# A helical minibinder on the surface of an HU protein

The binder covered a broad, largely hydrophobic surface of an HU family DNA-binding protein from the Streptomyces violaceusniger group. This surface ran from the target's amino terminus along a central helix, crossed strands bearing phenylalanine and methionine, and ended at a short carboxy-terminal helix. Charged and polar side chains lined its rim.

Target sequence: MTTRRQMTAQIAEHAGLSRAQAAAALDALQELVTQSIERGDDVQLKGFGTFRPAHRAARMGRNPHTGQPVEIAATVSMRFKPSRALTERLSGSTAPDAA

Starting binder sequence: SDEERLREAEGFHGFLRFFLNEQIERQRRELAELRRRGASEAEIRRVARLLRAFEDMRRGMDEFFGRAIRELERRIAAQ

Folding the sequences together gives this model.
Amino acid sequence: MTTRRQMTAQIAEHAGLSRAQAAAALDALQELVTQSIERGDDVQLKGFGTFRPAHRAARMGRNPHTGQPVEIAATVSMRFKPSRALTERLSGSTAPDAA
Amino acid sequence: SDEERLREAEGFHGFLRFFLNEQIERQRRELAELRRRGASEAEIRRVARLLRAFEDMRRGMDEFFGRAIRELERRIAAQ
């Protein structure tokens, strides 16, 4: 199980930051992603992929207690669109590994 | 090598799953609190939308990485 402490330590090591700086960066990332979702903005991670708002039309569902039809209101969902670079890297279509 | 790709895929998935799970749990707790204190419908709907968005993000990522990891594991086992 990955903990916040483990994640903070990994970020600090890879980025050459203190643990305090890495913790602050993780907090900022979480806040910025939350704000983007609230604004209906894309969350784009270059080379990785994009979480993009998608509109879902209103539709009919069923009340599980009564069995009667219930309108499910139109919503906005977040779809993940992996980048071509990520898909190719994980499938083995990218350049050979470097040390 | 496929072993390196598998390690990379598992690392990305684990990090992003941790991030999304933490936010999902935060929004679930907030939503429960709002309902308990009888908050406005607008406040409840805002947090419910955030929770849904994080759950959708986790689902999409689990589907993508799950497929990629299973394929890599199959290729490694066939060596």
């Amino acid at each position: 199980m990955t903990t916040r402490r483990q994640m903070t330590a990994q970020i600090a090591e890879h980025a050459g930051l203190s643990r305090a700086q890495a913790a602050a960066a993780l907090d900022a990332l979480q806040e910025l992603v939350t704000q983007s979702i609230e604004r209906g903005d894309d969350v784009q991670l270059k080379g990785f992929g994009t979480f993009r708002p998608a509109h879902r039309a209103a539709r009919m569902g069923r009340n599980p207690h009564t069995g009667q039809p219930v309108e499910i209101a139109a919503t906005v969902s977040m779809r993940f669109k992996p980048s071509r670079a990520l898909t190719e890297r994980l499938s083995g279509s990218t350049a050979p590994d470097a040390a | 090598s496929d072993e390196e790709r598998l390690r990379e895929a598992e690392g990305f998935h684990g990090f992003l799953r941790f991030f999304l799970n933490e936010q999902i749990e935060r929004q679930r707790r907030e939503l429960a609190e709002l309902r308990r204190r009888g908050a406005s419908e607008a406040e409840i709907r805002r947090v419910a939308r955030l929770l849904r968005a994080f759950e959708d993000m986790r689902r999409g990522m689990d589907e993508f990485f799950g497929r990629a990891i299973r394929e890599l594991e199959r290729r490694i086992a066939a060596q």

All complexes described here were modelled, and all binding outcomes were predicted from those models rather than measured.

The 79-residue binder laid two helices across the target. Helix 1 reached from the target's Arg89 and Leu90 to its Arg4 and Gln30. Helix 2 ran back from the target's Ile37 and Glu38, over the strands, to its Leu90 and Ser91. Each mutant was made by changing the best binder so far, called the reference, and was compared with it. The starting design was the first reference.

## Along the target's central helix

Adding Phe54Trp to the binder was predicted to make binding tighter. The original phenylalanine, in helix 2, lay against the target's Val33 and Ile37, and tryptophan kept both partners. Its larger ring system probably covered these aliphatic side chains more fully, although no new contact accounted for the gain. This mutant became the reference.

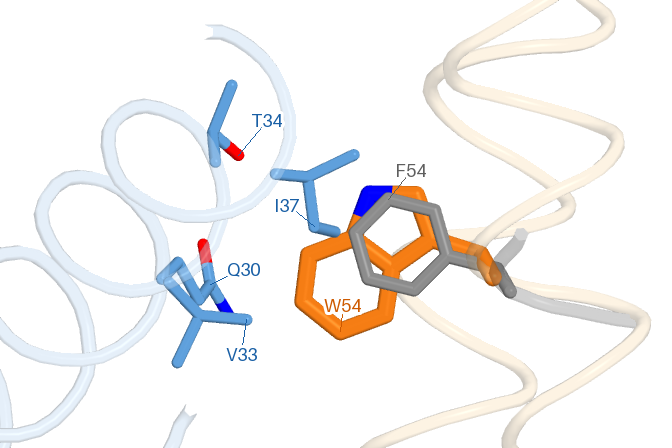
Phe54Trp is shown beside target Gln30, Val33, Thr34 and Ile37, with the old side chain in gray, the new one in orange and the target's residues in blue. Only one of the repeated predictions is pictured each time, with dashes for its possible hydrogen bonds; only those that persist from model to model count as bonds in the text.

The neighbouring change, Ala53Leu, amounted to a loss for predicted binding. The alanine's methyl group had rested on the target's Ile37, whereas the leucine mutant could not be placed on the target with confidence. Leucine was chemically suited to a hydrophobic partner, so its bulk was the more likely difficulty. The reference kept Ala53.

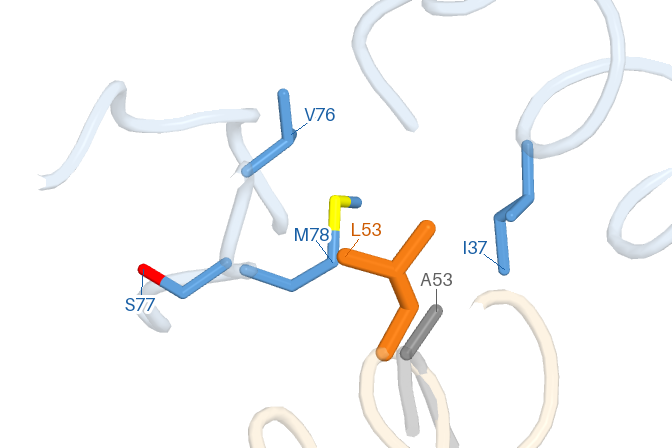
Ala53Leu is shown with target Ile37, Val76, Ser77 and Met78.

## At the two ends of the target's chain

In the mutant combining Glu8His, Ala9Val and Leu72Val, modelled recognition of the target was far poorer than in the reference. The binder's Glu8, in helix 1, had formed a salt bridge with the target's Arg89, while Ala9 beside it and Leu72 in helix 2 had only grazed the target's Leu90. The mutant had no reliable placement. Histidine lacks the negative charge needed for that bridge, which offered one explanation, but the three effects could not be separated. None of the changes was kept.

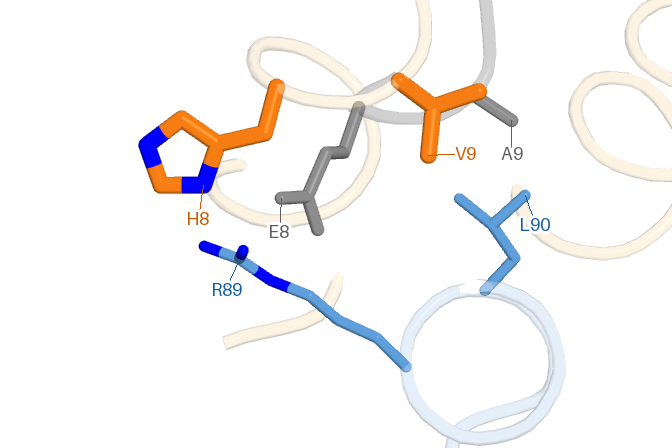
Glu8His and Ala9Val are shown with target Arg89 and Leu90.

With Arg5Phe, Phe12Trp and Phe64Tyr, computed binding fell far short of the reference. In helix 1, Arg5 had contacted the target's Gly92 and Phe12 its Arg89. In helix 2, Phe64 had nestled among the target's Phe80, Pro82, Leu86 and Leu90. A tyrosine hydroxyl may have been costly in so nonpolar a pocket, and the other new rings may have crowded the rim, but the model was too uncertain to show either. The mutant was discarded.

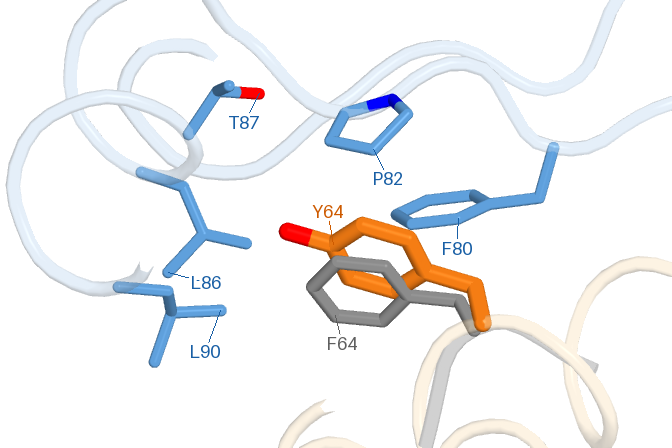
Phe64Tyr is shown among target Phe80, Pro82, Leu86, Thr87 and Leu90.

Modelling Phe18Val suggested essentially unchanged binding. This helix 1 phenylalanine had covered the target's Thr2, Thr3, Arg4 and Met7. Valine gave up the arginine but held the rest, so the amino-terminal patch apparently did not require an aromatic ring. Without a clear gain, the reference stayed as it was.

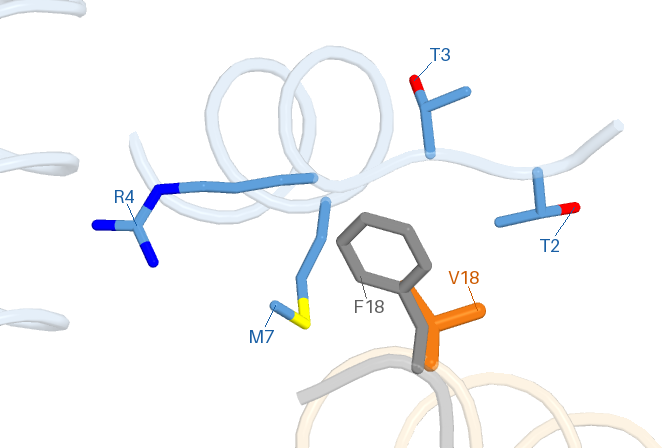
Phe18Val is shown with target Thr2, Thr3, Arg4 and Met7.

Glu8Leu appeared to impair predicted binding severely. The glutamate had both leaned on the target's Arg89 and paired with its charge. Leucine could offer nonpolar contact but no salt bridge, and the binder no longer had a well-defined position. Because this change stood alone, it pointed to the charge pair as an important anchor. Glu8 was retained in the binder.

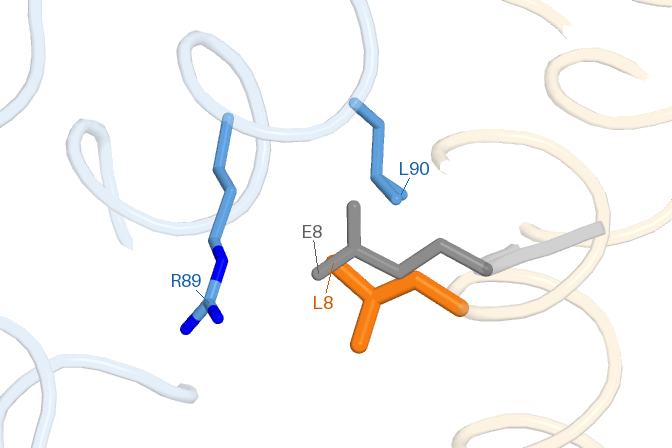
Glu8Leu is shown beside target Arg89 and Leu90.

## The hydrophobic centre and its borders

Adding Phe12Trp, Met61Lys and Phe65Pro was expected to make binding much weaker. The binder's Phe12 had touched the target's Arg89. In helix 2, Met61 had lain on the target's Phe48, Phe51 and Phe80, and Phe65 on its Phe48 and Leu90. No dependable complex emerged for the mutant. Lysine would have brought a charge into an aromatic cluster, and proline, which lacks a backbone amide hydrogen, tends to break helices. Either could have done the damage, as could the tryptophan, and all three were dropped.

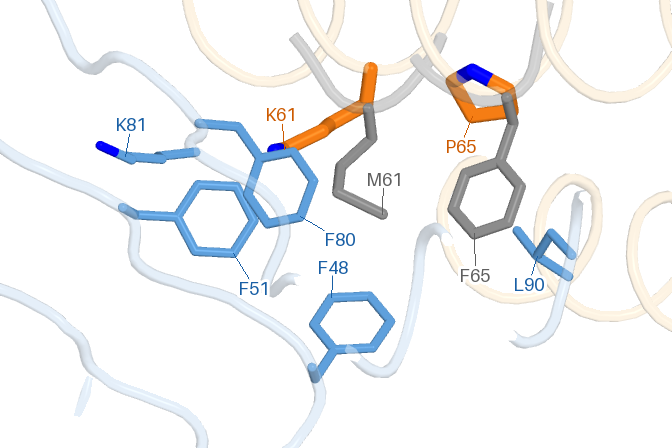
Met61Lys and Phe65Pro, laid onto the earlier design's pose, are shown with target Phe48, Phe51, Phe80 and Leu90.

Ala53Arg counted as a loss for computed binding. A long, charged side chain replaced the methyl group against the target's Ile37, and the binder's placement became uncertain. Since arginine and leucine differ in polarity but are both much larger than alanine, limited room was the simplest inference. The reference was unchanged.

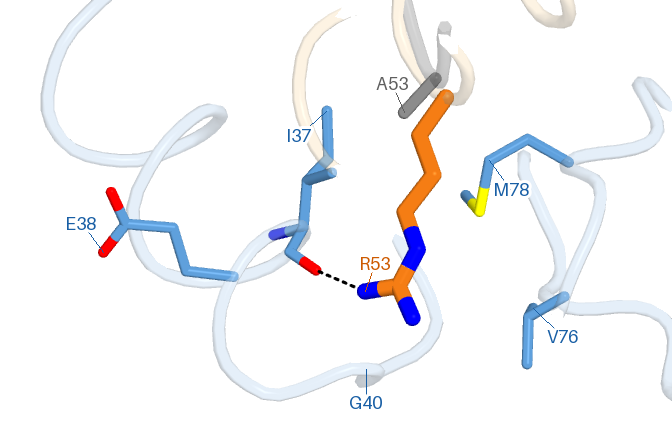
Ala53Arg is shown with target Ile37, Glu38, Gly40, Val76 and Met78.

In the mutant carrying Glu8Arg, Ala9Val and Leu50Met, predicted recognition was much poorer than in the reference. The binder's Leu50, in helix 2, had fitted against the target's Thr34, Ile37 and Glu38, and its Ala9 had brushed the target's Leu90. The new contacts could not be read with confidence. Arginine at binder position 8 would have set a like charge opposite the target's Arg89, a plausible cause given the Glu8Leu result, although the other changes may have contributed. None was carried forward.

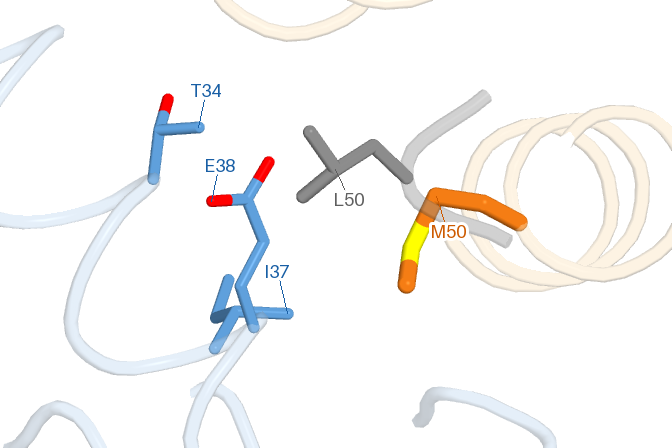
Leu50Met is shown with target Thr34, Ile37 and Glu38.

The Gln27Phe mutant outperformed the reference in modelled binding. The glutamine, in helix 1, had made no lasting contact with the target, and phenylalanine only just reached the target's Thr34. Hydrogen bonds appeared elsewhere, however, between the backbone of binder Phe19 and target Gln30, and between binder Trp54 and target Thr34. The new ring may therefore have acted indirectly, settling nearby binder residues against the central helix. This mutant became the reference.

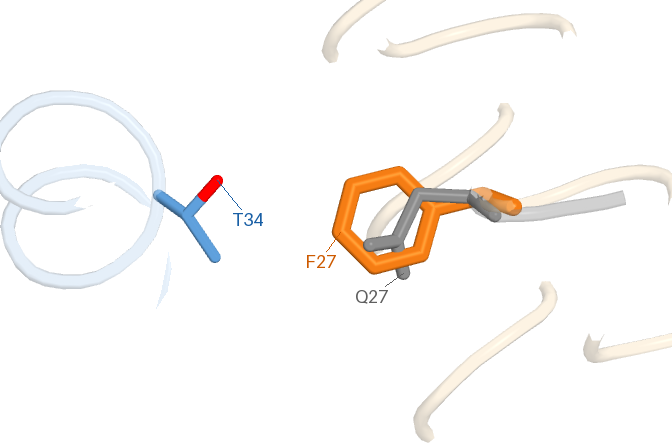
Gln27Phe is shown beside target Thr34.

## The amino-terminal patch and the strands

Modelling Phe15Met together with Ala68Ile suggested better binding. In helix 1, Phe15 had contacted the target's Met7 and Ile11, whereas the flexible methionine lay against its Gln10. In helix 2, Ala68 had scarcely reached the target's Leu90, and the larger isoleucine packed against it. That fuller hydrophobic contact was a reasonable source of the gain, but neither change was tested alone. Both entered the reference.

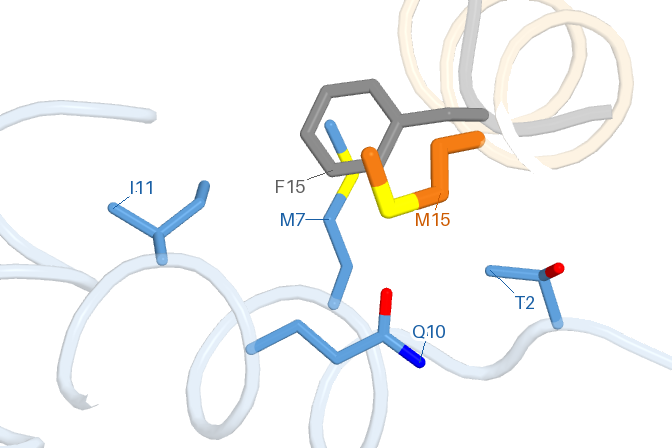
Phe15Met is shown with target Thr2, Met7, Gln10 and Ile11.

Phe18Ile appeared to impair computed binding. Isoleucine held the target's Thr2, Thr3 and Arg4 but lost its Met7, and the binder's Phe12 also parted from the target's Leu86. Valine had earlier kept Met7 at no evident cost, so that contact may have mattered more than side-chain size, although the two mutants came from different references. The change was not kept.

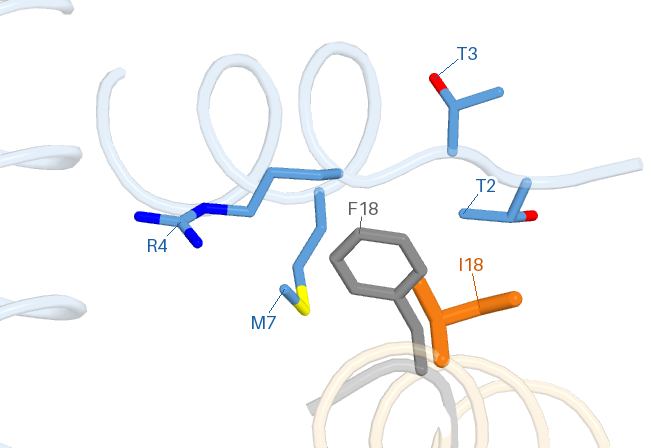
Phe18Ile is shown with target Thr2, Thr3, Arg4 and Met7.

Adding Glu22Lys, Asp56Val and Phe65Leu was predicted to make binding far weaker. Glu22, in helix 1, had formed a salt bridge with the target's Arg4 and a hydrogen bond with its Gln30. Asp56, in helix 2, had lain along the target's Ser77 and Met78, hydrogen bonding to the latter's backbone, and binder Phe65 had touched target Leu90. The mutant gave no trustworthy arrangement. Lysine reversed a charge, valine removed a hydrogen-bond acceptor and leucine offered less hydrophobic surface, so any of them might have contributed. The reference stood.

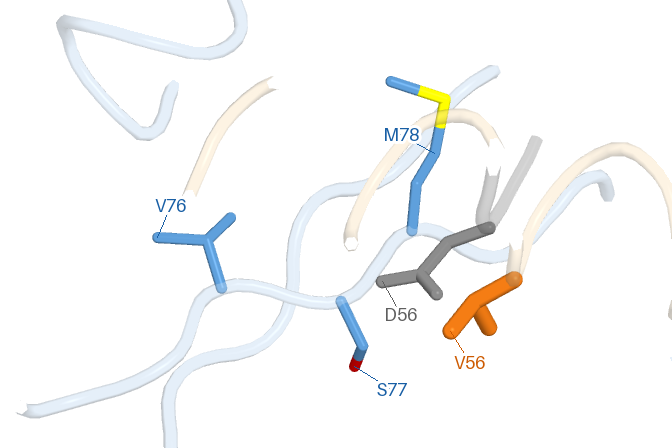
Asp56Val is shown with target Val76, Ser77 and Met78.

Ala53Leu, made this time in the current reference, was again a loss for predicted binding. Now the complex could be interpreted: leucine kept the target's Ile37 and also reached its Val76, Ser77 and Met78. Elsewhere, binder Phe12 moved from target Phe48 to target Arg89 and Leu90, binder Phe19 lost target Met7, and binder Glu22 lost its packing against target Arg4. The extra bulk seemed to buy local contact by shifting the rest of the interface. Alanine stayed.

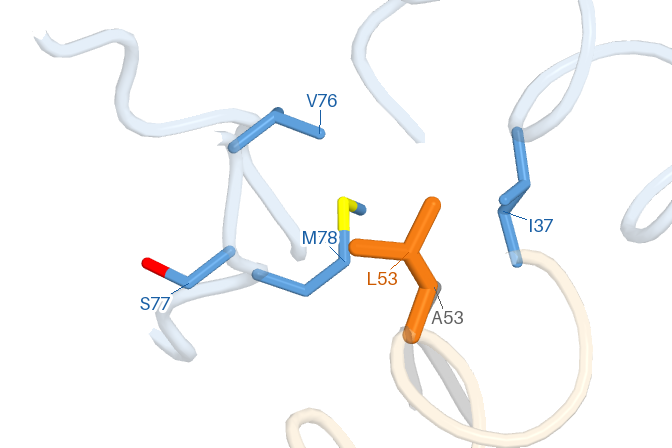
Ala53Leu is shown beside target Ile37, Val76, Ser77 and Met78.

In the Glu22Trp mutant, computed recognition was far poorer than in the reference. Tryptophan still lay against the target's Arg4, but the salt bridge and the hydrogen bond to target Gln30 were gone. Binder Phe12 also lost target Phe48 and Leu86, and binder Phe18 lost target Thr2. A new hydrogen bond from binder Arg26 to target Gln30 did not compensate. The site apparently needed the carboxylate's polar interactions more than added surface, and the glutamate was retained.

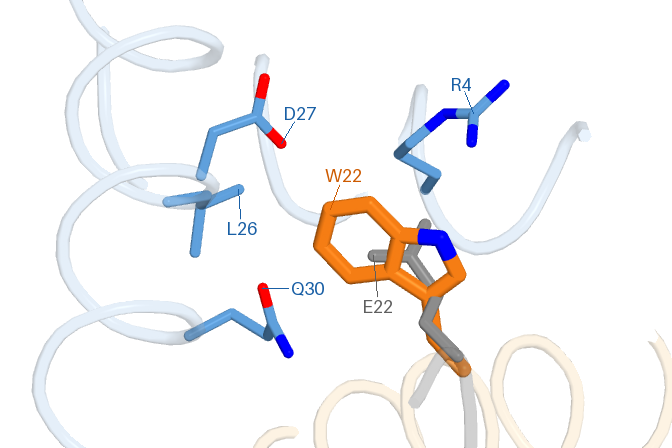
Glu22Trp is shown with target Arg4, Leu26, Asp27 and Gln30.

The mutant combining Phe18Val, Met61Val and Arg67Glu surpassed the reference in predicted binding. Binder Val18 kept all the phenylalanine's partners, the target's Thr2, Thr3, Arg4 and Met7. In helix 2, Val61 touched only the target's Phe51, where methionine had also reached its Phe48 and Phe80, and position 67 made no persistent target contact with either side chain. Binder Phe64 gained a contact with target Thr87. These contacts did not clearly explain the improvement, and no single change could be credited. All three were kept.

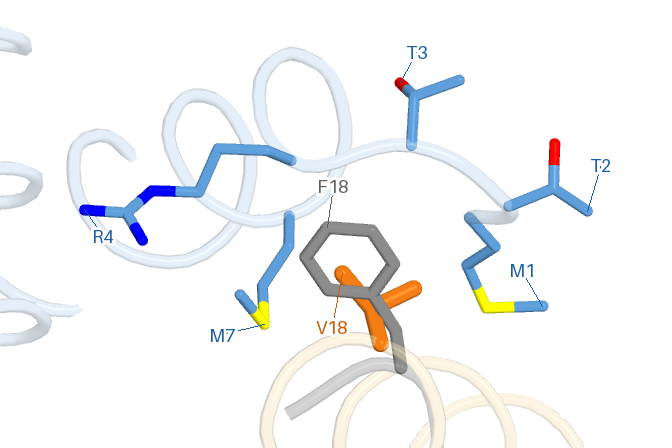
Phe18Val is shown with target Met1, Thr2, Thr3, Arg4 and Met7.

## The interface as a whole

That last mutant was the best design overall, and its predicted binding was far better than that of the starting design. It carried Phe15Met, Phe18Val, Gln27Phe, Phe54Trp, Met61Val, Arg67Glu and Ala68Ile, and its interface was modelled with confidence.

Final binder sequence: SDEERLREAEGFHGMLRVFLNEQIERFRRELAELRRRGASEAEIRRVARLLRAWEDMRRGVDEFFGEIIRELERRIAAQ

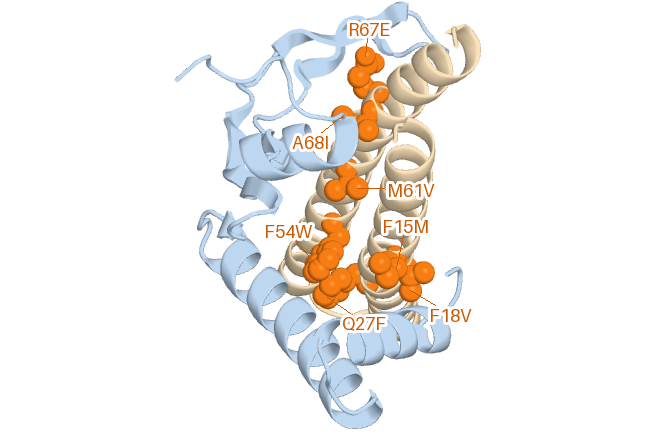
The whole final complex is shown with the target in pale blue, the binder in pale orange and the side chains that differ from the start as orange spheres.

The predictions favored a hydrophobic binder face held by two glutamates, Glu8 opposite the target's Arg89 and Glu22 opposite its Arg4 and Gln30. Against the target's central helix, they preferred tryptophan at binder position 54, phenylalanine at 27 and a small alanine at 53. At binder position 18, phenylalanine or valine served, both touching the target's Met7.

On the less direct evidence of combined changes, they also favored binder Met15, a nonpolar residue at 61 over the target's Phe51, binder Asp56 beside the backbone of target Met78, and binder Phe64, Phe65 and Ile68 around target Leu90. They disfavored replacing either anchoring glutamate, enlarging binder position 53 or placing isoleucine at 18. A charge in the aromatic centre and a proline in helix 2, although tried only together, also looked best avoided.